# Mutations in a 65-residue minibinder against a DUF1311 domain-containing protein from Falsigemmobacter

Target, DUF1311 domain-containing protein: MRLSALLIPLVLSTPALAQSFNSAPTMECLNAAEPEGSREAGLCIGRSASACFETEGGGTTVGMADCLAAEVKLWDDLLNAAWTEAVAVAKAMDKDNKESSPNAPESEKSLREAQRAWISYRDATCRFEAERYFGGSVATLSASHCVMDLTALQAIRLRSMDRM

Starting design: DRTREELDEEFKELLREAKARAGGNSRPNIKIRILAKAFQDPPDDDDPDQYERIIDELEDLIREL

Co-folded model of the target and the binder:
Amino acid sequence: MRLSALLIPLVLSTPALAQSFNSAPTMECLNAAEPEGSREAGLCIGRSASACFETEGGGTTVGMADCLAAEVKLWDDLLNAAWTEAVAVAKAMDKDNKESSPNAPESEKSLREAQRAWISYRDATCRFEAERYFGGSVATLSASHCVMDLTALQAIRLRSMDRM
Amino acid sequence: DRTREELDEEFKELLREAKARAGGNSRPNIKIRILAKAFQDPPDDDDPDQYERIIDELEDLIREL
Repeated sequence: MRLSALLIPLVLSTPALAQSFNSAPTMECLNAAEPEGSREAGLCIGRSASACFETEGGGTTVGMADCLAAEVKLWDDLLNAAWTEAVAVAKAMDKDNKESSPNAPESEKSLREAQRAWISYRDATCRFEAERYFGGSVATLSASHCVMDLTALQAIRLRSMDRM
Repeated sequence: DRTREELDEEFKELLREAKARAGGNSRPNIKIRILAKAFQDPPDDDDPDQYERIIDELEDLIREL
């Protein structure tokens, strides 16, 4: 009596969620809007996350969290690049100002103090936003939305300084 | 105290108004979507005031729009 080993097809469900993040909606908006001003650039925040929500699985709590995390990363990368340029500008200002006045203010020191204060502000503000939901499933979404919003606004602000 | 049905009807009306005021602006629309999820699946089944707090947040958002 030969038992034919029929391979039962592997019924490993693929991940049920397949949200897809594309940076183009935010970046195309930002590239067009930044020459118009920081208010116009601010209208670009969240466009890629919103598009990501509309992909399959993107509207679930997990999918929305992933979409928001991806836009947070996009703005964090933009912020870090803008920070590098802002520090370089501040160093150049300090060099020029010391040549003109030995008692000139130290712009790099003030810029670094401002950035540290901003990090503390963002962390505290976004903790407060999450705590309004007492650890429910949307607390993470509320925190991520807050982090995206504040990180994007800071990135836009630092980028606008580079154009002055 | 309002019934759950009264809260549901108020939330629907506020949601419609908030979406209309937000238009195509992604920042408020993301917040609106988060509030809608919180109202559908509230964080604490035993807290009778949670729906009122979510409604209050949506009202506050509408005032800013």

Every structure and outcome below is computed; what is given is an expected change in binding, not one measured in a laboratory.

## 1. Lysine 31 and lysine 37

The starting design is the current lead. The mutations are lysine 31 to isoleucine and lysine 37 to valine, both in binder helix 2. Lys31 forms a salt bridge with the target's Glu129. Lys37 hydrogen-bonds to the backbone of the target's Gly59 and packs against its Thr60, Thr61 and Met64.

The pair is predicted to be strongly damaging, and the lead stands. The variant's placement is too uncertain to read new contacts. Losing two positive charges, one of them paired with Glu129, may contribute.

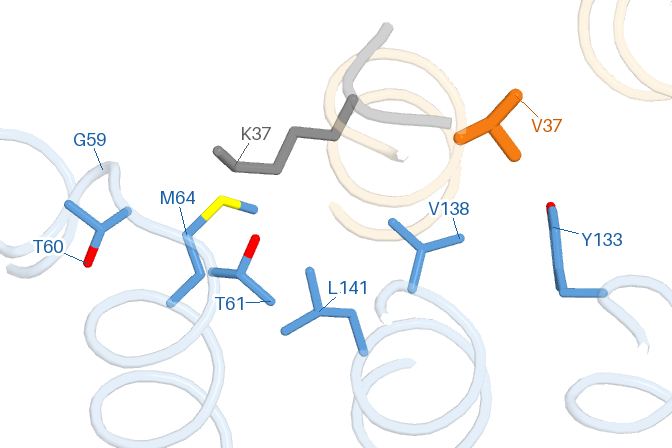
Lysine 37 to valine, with the old side chain in gray, the new one in orange and target residues, including Gly59, Thr61 and Met64, in blue; the variant is laid onto the earlier pose. The close-ups each come from a single predicted structure, whose polar contacts are dashed; the text counts only contacts that most of the models share.

## 2. Arginine 27 and isoleucine 34

Arginine 27 to glutamine is combined with isoleucine 34 to alanine. In helix 2, Arg27 packs on the target's Ile45, forms a salt bridge with its Asp149 and makes a backbone hydrogen bond to its His145. Ile34 packs on the target's Leu141 and His145.

The calculation disfavors this variant by a wide margin, so neither mutation is kept. No reliable set of contacts emerges. Glutamine cannot replace arginine's charge, and alanine offers less nonpolar surface; either could matter.

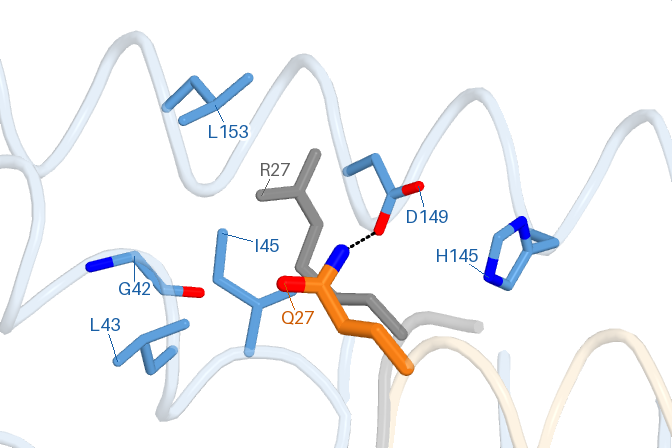
Arginine 27 to glutamine, shown with target residues Ile45, His145 and Asp149.

## 3. Arginine 27, arginine 33 and lysine 37

Three helix 2 mutations are made: arginine 27 to tyrosine, arginine 33 to serine and lysine 37 to leucine. Arg27 and Lys37 have the contacts already described. Arg33 packs on the target's Phe53 and Met64 and forms a salt bridge with its Glu54.

The combination is predicted to be tolerated, scoring about level with the current lead, which is retained. Tyr27 packs on the target's His145 and Asp149, Ser33 on its Phe53 alone, and Leu37 on its Thr61. Lys31 now lies near the target's Arg132, a like charge. These contacts look poorer overall and do not explain the even result.

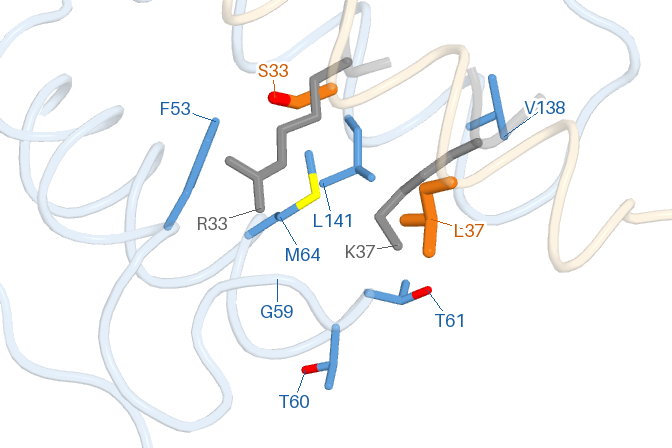
Arginine 33 to serine and lysine 37 to leucine, shown with target residues Phe53, Gly59, Thr61 and Met64.

## 4. Serine 26 and leucine 35

The mutations are serine 26 to glutamine and leucine 35 to alanine. Ser26, in helix 2, packs on the target's Gly46 and Arg47. Leu35, further along the helix, only grazes the target's Tyr133.

This variant falls far behind in the prediction, leaving the lead unchanged. Its binding pose is not settled enough to interpret. Glutamine's extra bulk beside Gly46 is one possible problem, but alanine's smaller nonpolar surface is another.

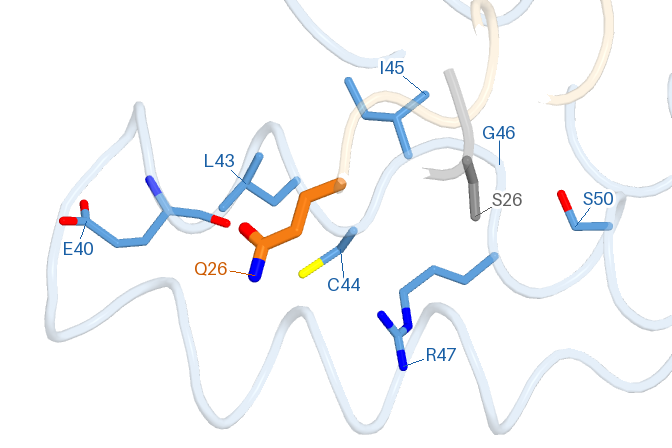
Serine 26 to glutamine laid onto the earlier pose, with target residues Gly46, Arg47 and Ser50.

## 5. Asparagine 25, arginine 33 and isoleucine 34

Asparagine 25 to methionine, arginine 33 to lysine and isoleucine 34 to arginine are introduced together. Asn25, in the loop before helix 2, makes slight contact with the target's Leu43. Arg33 has its salt bridge with the target's Glu54, while Ile34 lies against its Leu141 and His145.

The trio is predicted to weaken binding greatly and is dropped. The model gives no dependable new contacts. Since Lys33 preserves the positive charge, a charged arginine replacing Ile34 near Leu141 is a plausible liability, though not an isolated one.

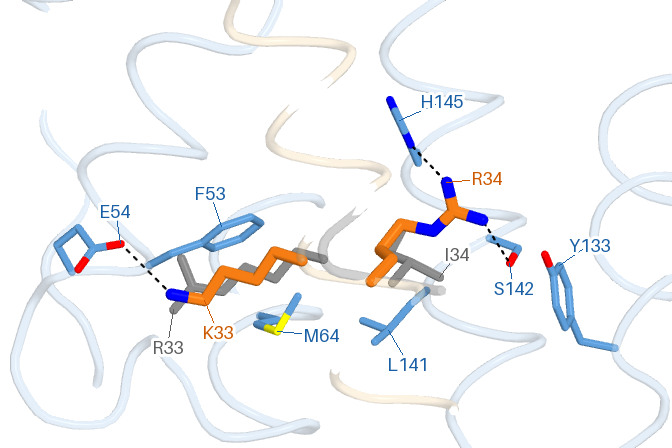
Arginine 33 to lysine and isoleucine 34 to arginine, shown with target residues Glu54, Leu141 and His145.

## 6. Serine 26 and arginine 27

Serine 26 to glutamate and arginine 27 to serine change neighboring residues at the start of helix 2. Ser26 packs on the target's Gly46 and Arg47; Arg27 contacts its Ile45, His145 and Asp149.

The pair is superior by the score, and both mutations enter the current lead. Glu26 keeps the old packing and adds a hydrogen bond to the target's Ser50. Ser27 hydrogen-bonds to its His145 and Asp149, and pairs backbone to backbone with its Ile45. Asn25 now packs on the target's Leu43, and Asp60 forms a salt bridge with its Arg132. The added hydrogen bonds may offset the lost Arg27 salt bridge.

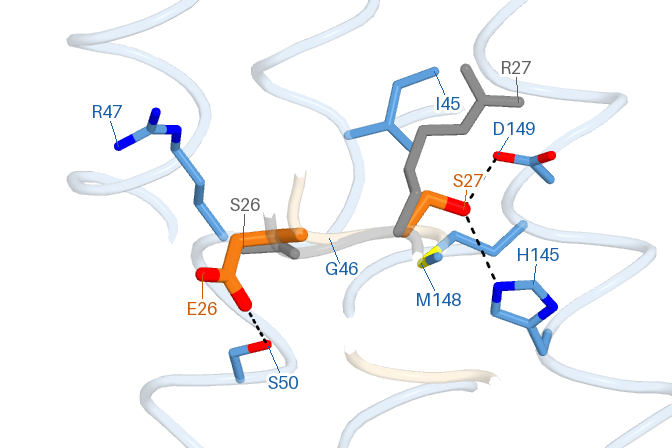
Serine 26 to glutamate and arginine 27 to serine, shown with target residues Ile45, Ser50, His145 and Asp149.

## 7. Glutamate 26, serine 27 and glutamine 50

The next mutations are glutamate 26 to alanine, serine 27 to valine and glutamine 50 to arginine. Glu26 and Ser27 make the hydrogen bonds just described. Gln50, in helix 3, has no steady target contact.

The calculation favors the combination, and all three mutations are carried forward. Ala26 still packs on the target's Gly46 and Arg47. Val27 packs on its Ile45 and Asp149 and keeps the backbone hydrogen bond to its His145. Arg50 remains without steady contact. Elsewhere, Lys37 packs on the target's Thr61 and Asp41 hydrogen-bonds to its Ser137, while Asn25 loses its packing on Leu43. Small nonpolar side chains may suit the surface around Ile45 and Gly46.

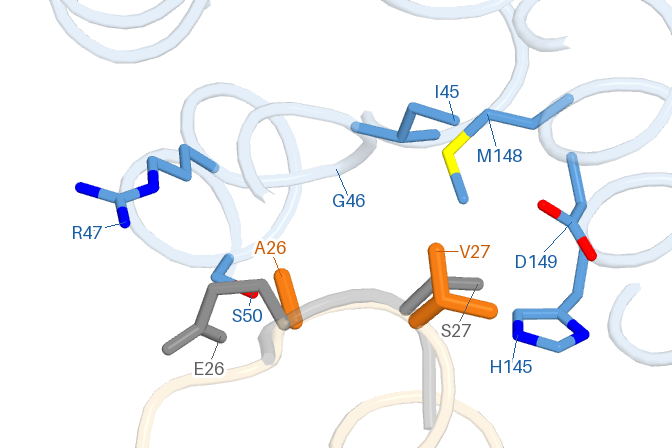
Glutamate 26 to alanine and serine 27 to valine, shown with target residues Ile45, Gly46, His145 and Asp149.

## 8. Lysine 31 and glutamate 57

Lysine 31 to histidine is paired with glutamate 57 to methionine. Lys31 forms a salt bridge with the target's Glu129 and packs on its His145. Glu57, in helix 3, forms a salt bridge with the target's Arg132 but also lies near the like-charged Glu129.

The variant comes out ahead in the prediction, and both mutations join the current lead. His31 still packs on the target's His145, while Met57 packs on its Arg132 and Tyr133. Removing Glu57's charge from beside Glu129 may help, although the two mutations are not separated.

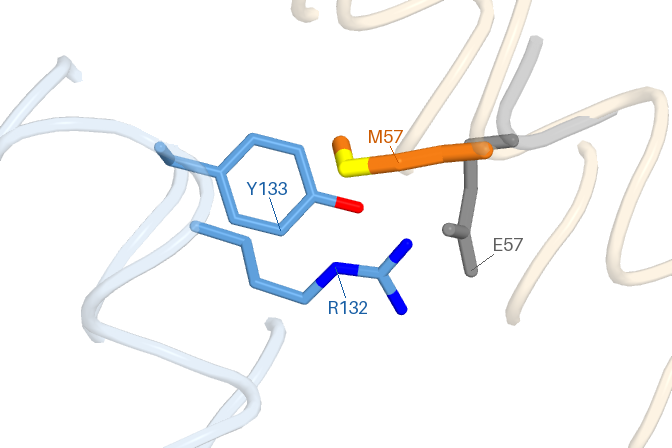
Glutamate 57 to methionine, shown with target residues Arg132 and Tyr133.

## 9. Asparagine 25, valine 27 and methionine 57

Asparagine 25 to glutamate, valine 27 to isoleucine and methionine 57 to glutamine are tested together. Asn25 grazes the target's Leu43, Val27 packs on its Ile45 and Asp149, and Met57 covers its Arg132 and Tyr133.

The trio is predicted to be severely damaging; the lead is unchanged. Glu25 and Ile27 have no steady target contact, and Gln57 retains only Tyr133. Lys37's hydrogen bond to Gly59, Ala38's packing on Tyr133 and Asp60's salt bridge with Arg132 also disappear. This widespread loss fits the result but does not identify which mutation causes it.

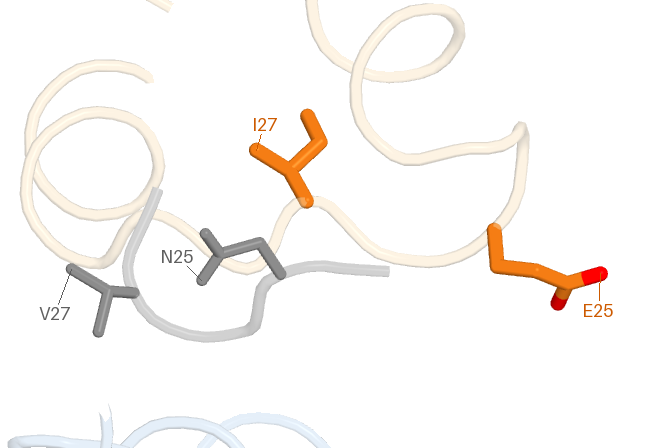
Asparagine 25 to glutamate and valine 27 to isoleucine, with the old binder laid onto the new pose; no target residue is close enough to be drawn.

## 10. Alanine 26, valine 27 and leucine 35

The mutations are alanine 26 to lysine, valine 27 to asparagine and leucine 35 to valine. Ala26 packs on the target's Gly46, Val27 on its Ile45 and Asp149, and Leu35 on its Tyr133.

By the score, this variant is far inferior, and none of the changes is adopted. Lys26 packs on the target's Arg47 and Ser50. Asn27 hydrogen-bonds to its His145 and Asp149, while Val35 hardly meets its Tyr133. Ile34 gains packing on Ser142. Placing Lys26 against the like-charged Arg47 is a likely cost, perhaps added to the weaker contact at 35.

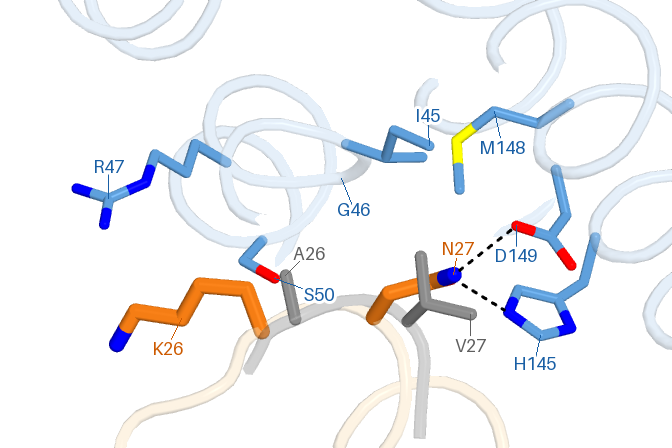
Alanine 26 to lysine and valine 27 to asparagine, shown with target residues Ile45, Arg47, Ser50 and Asp149.

## 11. Isoleucine 30 and isoleucine 34

Isoleucine 30 to threonine and isoleucine 34 to proline alter the middle of helix 2. Ile30 packs on the target's Gly46, Phe53, Leu68 and His145; Ile34 packs on its Tyr133, Val138, Leu141 and His145.

Binding is predicted to weaken sharply, so both isoleucines stay. The new interface cannot be resolved with confidence. Proline commonly disrupts a helix, which could disturb the whole contact face, but threonine's added polarity may also contribute.

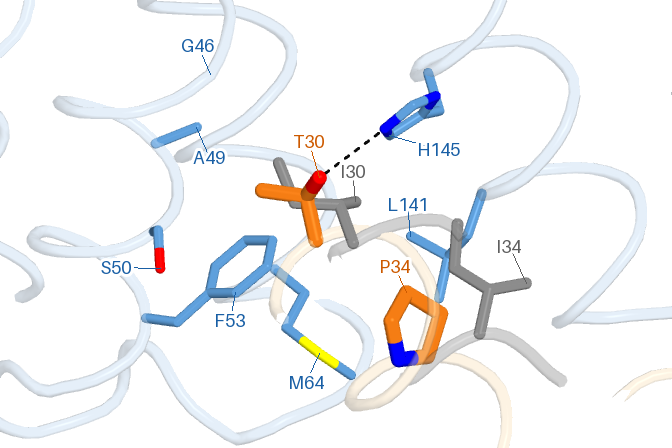
Isoleucine 30 to threonine and isoleucine 34 to proline, shown with target residues Gly46, Phe53, Leu141 and His145.

## 12. Asparagine 25, lysine 37 and arginine 53

Asparagine 25 to serine, lysine 37 to tryptophan and arginine 53 to serine are combined. Asn25 grazes the target's Leu43. Lys37 hydrogen-bonds to the backbone of its Gly59 and packs on its Thr61, Met64, Val138 and Leu141. Arg53, in helix 3, hydrogen-bonds to the backbone of its Arg132 and packs on its Phe134.

The calculation strongly disfavors the set, and the lead remains. Ser25 behaves like Asn25. Trp37 packs on the target's Thr60, Thr61 and Met64, but Ser53 scarcely reaches its Arg132, and Asp47 loses Phe134. The loss of two side-chain hydrogen bonds is a reasonable explanation.

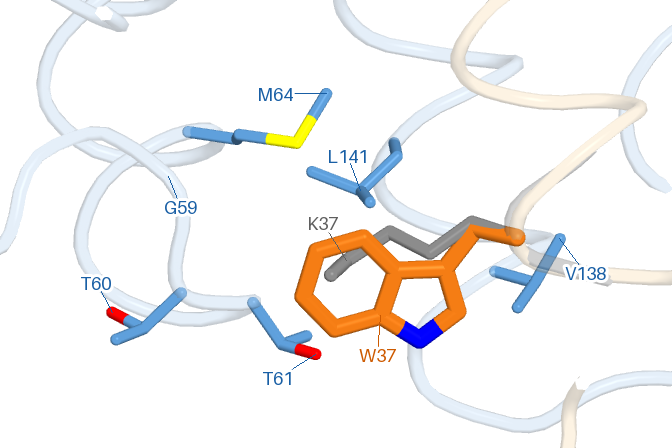
Lysine 37 to tryptophan, shown with target residues Gly59, Thr61, Met64 and Leu141.

## 13. Asparagine 25 and isoleucine 34

Asparagine 25 to histidine accompanies isoleucine 34 to threonine. Asn25 touches the target's Leu43 only lightly, whereas Ile34 packs on its Tyr133, Val138, Leu141 and His145.

The pair lands well behind in the prediction and is not retained. The modelled complex is too uncertain for a contact comparison. Threonine is more polar than isoleucine, a probable drawback against this largely nonpolar group.

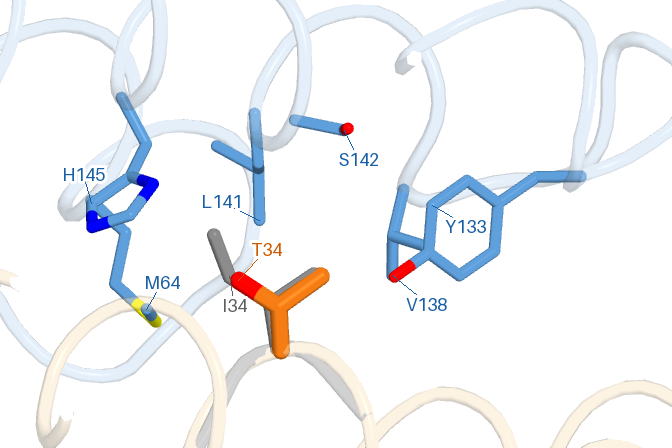
Isoleucine 34 to threonine laid onto the earlier pose, with target residues Tyr133, Val138, Leu141 and His145.

## 14. Alanine 26 and valine 27

Alanine 26 to glutamate and valine 27 to tyrosine revisit the start of helix 2. Ala26 packs on the target's Gly46; Val27 packs on its Ile45 and Asp149 and makes a backbone hydrogen bond to its His145.

This combination is predicted to be highly damaging, and Ala26 and Val27 remain. No trustworthy contacts replace theirs. Tyrosine's much larger side chain may fit poorly here, but its effect is not separated from that of Glu26.

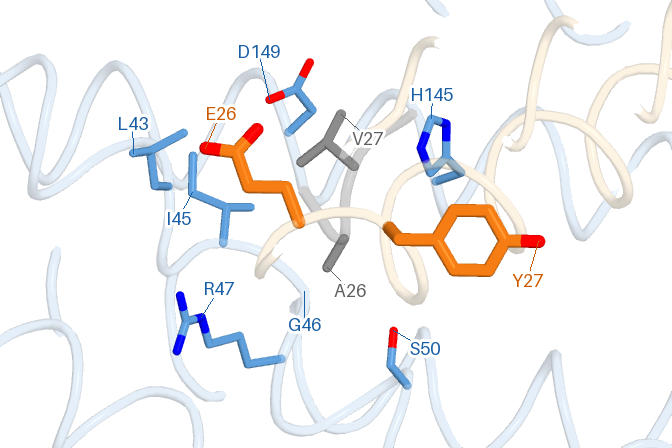
Alanine 26 to glutamate and valine 27 to tyrosine laid onto the earlier pose, with target residues Ile45, Gly46, His145 and Asp149.

## 15. Leucine 35, alanine 38 and aspartate 47

The mutations are leucine 35 to aspartate, alanine 38 to lysine and aspartate 47 to asparagine. Leu35 packs on the target's Tyr133, Ala38 on its Tyr133 and Val138, and Asp47, in the loop before helix 3, on its Phe134.

The score places the variant far below the current lead, which is kept. Its pose is poorly defined. Charged side chains replacing Leu35 and Ala38 near Tyr133 and Val138 are the likeliest burden, though which matters more is unknown.

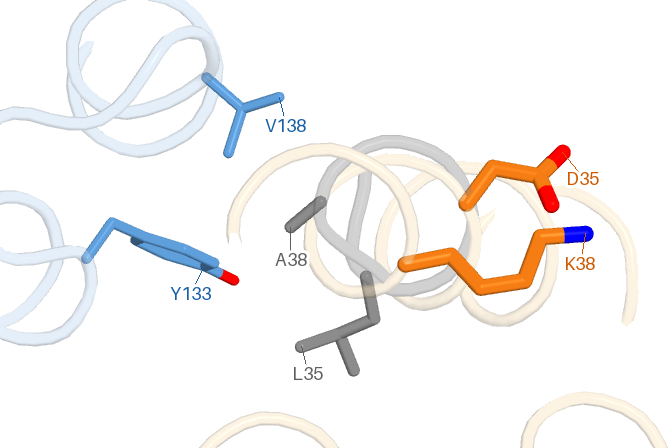
Leucine 35 to aspartate and alanine 38 to lysine laid onto the earlier pose, with target residues Tyr133 and Val138.

## 16. Alanine 26, valine 27 and aspartate 47

Alanine 26 to glycine, valine 27 to leucine and aspartate 47 to asparagine are made together. The old residues pack on the target's Gly46, on its Ile45 and Asp149, and on its Phe134, respectively.

A large loss of binding is predicted, and nothing is carried forward. Gly26 has only faint contacts, but Leu27 packs on the target's Ile45, His145 and Asp149, and Asn47 still packs on its Phe134. Ile30 gains Met148. However, Arg33 loses Met64, Ala38 loses Tyr133, and Arg53 loses its hydrogen bond to Arg132. Glycine's flexibility may loosen the helix, but the local contacts alone do not settle the cause.

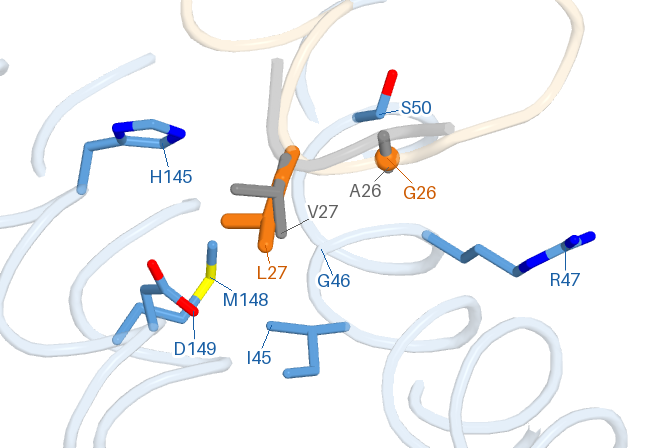
Alanine 26 to glycine and valine 27 to leucine, shown with target residues Ile45, Gly46, His145 and Asp149.

## 17. Isoleucine 30 and methionine 57

Isoleucine 30 to serine is combined with methionine 57 to glutamate. Ile30 packs on the target's Gly46, Phe53, Leu68 and His145; Met57 packs on its Arg132 and Tyr133.

The variant is greatly inferior by the score, so Ile30 and Met57 stay. Ser30 hydrogen-bonds to the target's His145 but loses the packing. Glu57 regains a salt bridge with its Arg132. Lys37 exchanges its Gly59 hydrogen bond for one to Thr61, while Ala38 loses Tyr133 and Asp47 loses Phe134. Small, polar serine probably cannot replace isoleucine's nonpolar contact.

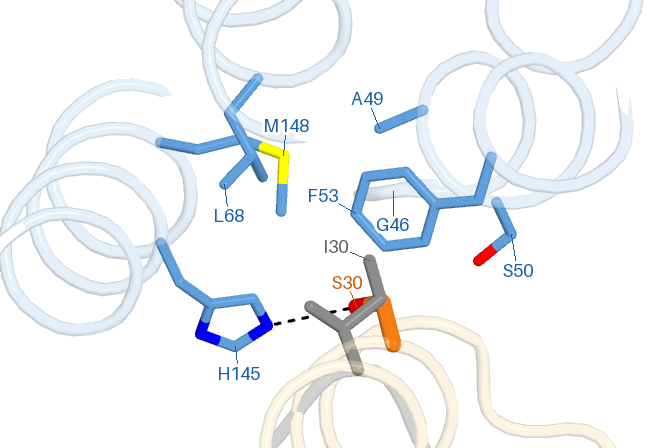
Isoleucine 30 to serine, shown with target residues Gly46, Phe53, Leu68 and His145.

## 18. Lysine 37 and aspartate 60

Lysine 37 to glycine and aspartate 60 to asparagine affect helices 2 and 3. Lys37 hydrogen-bonds to the backbone of the target's Gly59 and packs on its Thr61, Met64, Val138 and Leu141. Asp60 forms a salt bridge with its Arg132.

The pair is predicted to be very damaging and is rejected. Gly37 has no steady target contact, and Asn60 only skims Arg132. Loss of the lysine side chain and of Asp60's charge both fit the outcome.

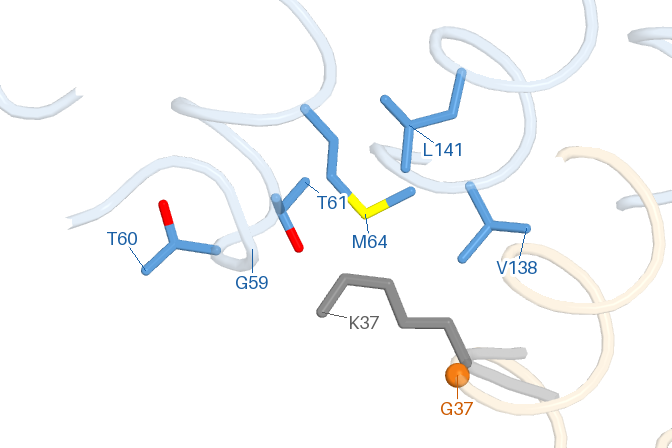
Lysine 37 to glycine, shown with target residues Gly59, Thr61, Met64 and Leu141.

## 19. Alanine 26, valine 27 and histidine 31

Alanine 26 to leucine, valine 27 to proline and histidine 31 to leucine all fall in helix 2. Ala26 packs on the target's Gly46, Val27 on its Ile45 and Asp149, and His31 on its His145.

Binding is again expected to be much weaker, and the lead keeps all three residues. The altered contacts cannot be assigned reliably. Proline lacks the backbone hydrogen that valine has, so it may disturb this end of the helix; the leucines could also contribute.

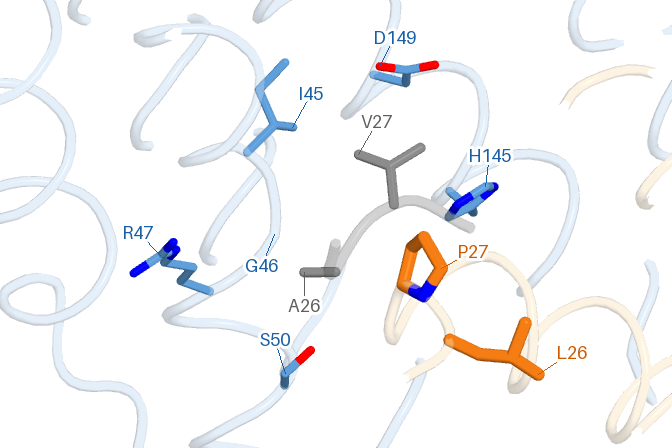
Alanine 26 to leucine and valine 27 to proline laid onto the earlier pose, with target residues Ile45, Gly46, His145 and Asp149.

## Final design and what the target wants

The overall best is the lead established in trial 8. It carries Ala26, Val27, His31, Arg50 and Met57, and is predicted to be far superior to the starting design.

Final design: DRTREELDEEFKELLREAKARAGGNAVPNIHIRILAKAFQDPPDDDDPDRYERIIDMLEDLIREL

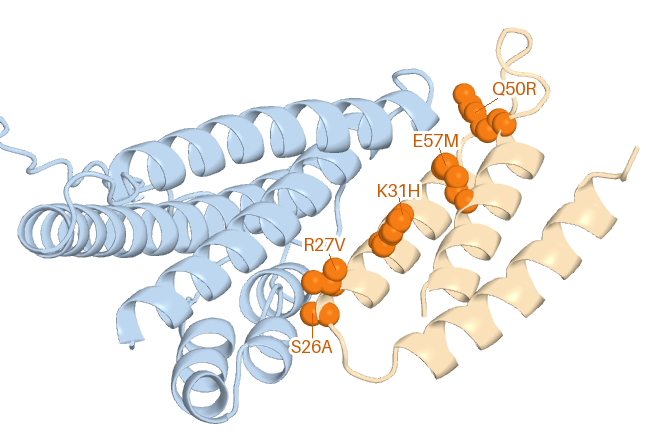
The whole final complex, with the target in pale blue, the binder in pale orange and the side chains that differ from the start as orange spheres.

The predictions favor a nonpolar strip on binder helix 2. Isoleucine is preferred at 30 and 34, facing the target's Phe53, Leu68, Val138 and Leu141; every polar, charged or smaller replacement tried there falls in a losing combination. Leu35 and Ala38 extend this strip to Tyr133, where charged replacements are best avoided.

At the start of the helix, the predictions favor small alanine at 26 and valine at 27, beside Gly46 and Ile45. Position 27 is sensitive to context: serine appears in an improved design, and tyrosine is tolerated in one combination but not another. Lysine at 26, close to the target's Arg47, and proline at 27 are poor prospects.

Around the strip, polar anchors matter. Lys37 reaches the backbone of Gly59 and also packs, although leucine is tolerated there in one combination. Arg33 pairs with Glu54, yet serine is tolerated in that same combination. Arg53 and Asp60 both engage Arg132, and their replacements appear only in losing sets. Methionine is favored at 57, against Arg132 and Tyr133, and histidine at 31, against His145, but these arrived together and their separate contributions are unknown. Arg50 has no steady contact, so its value is unclear.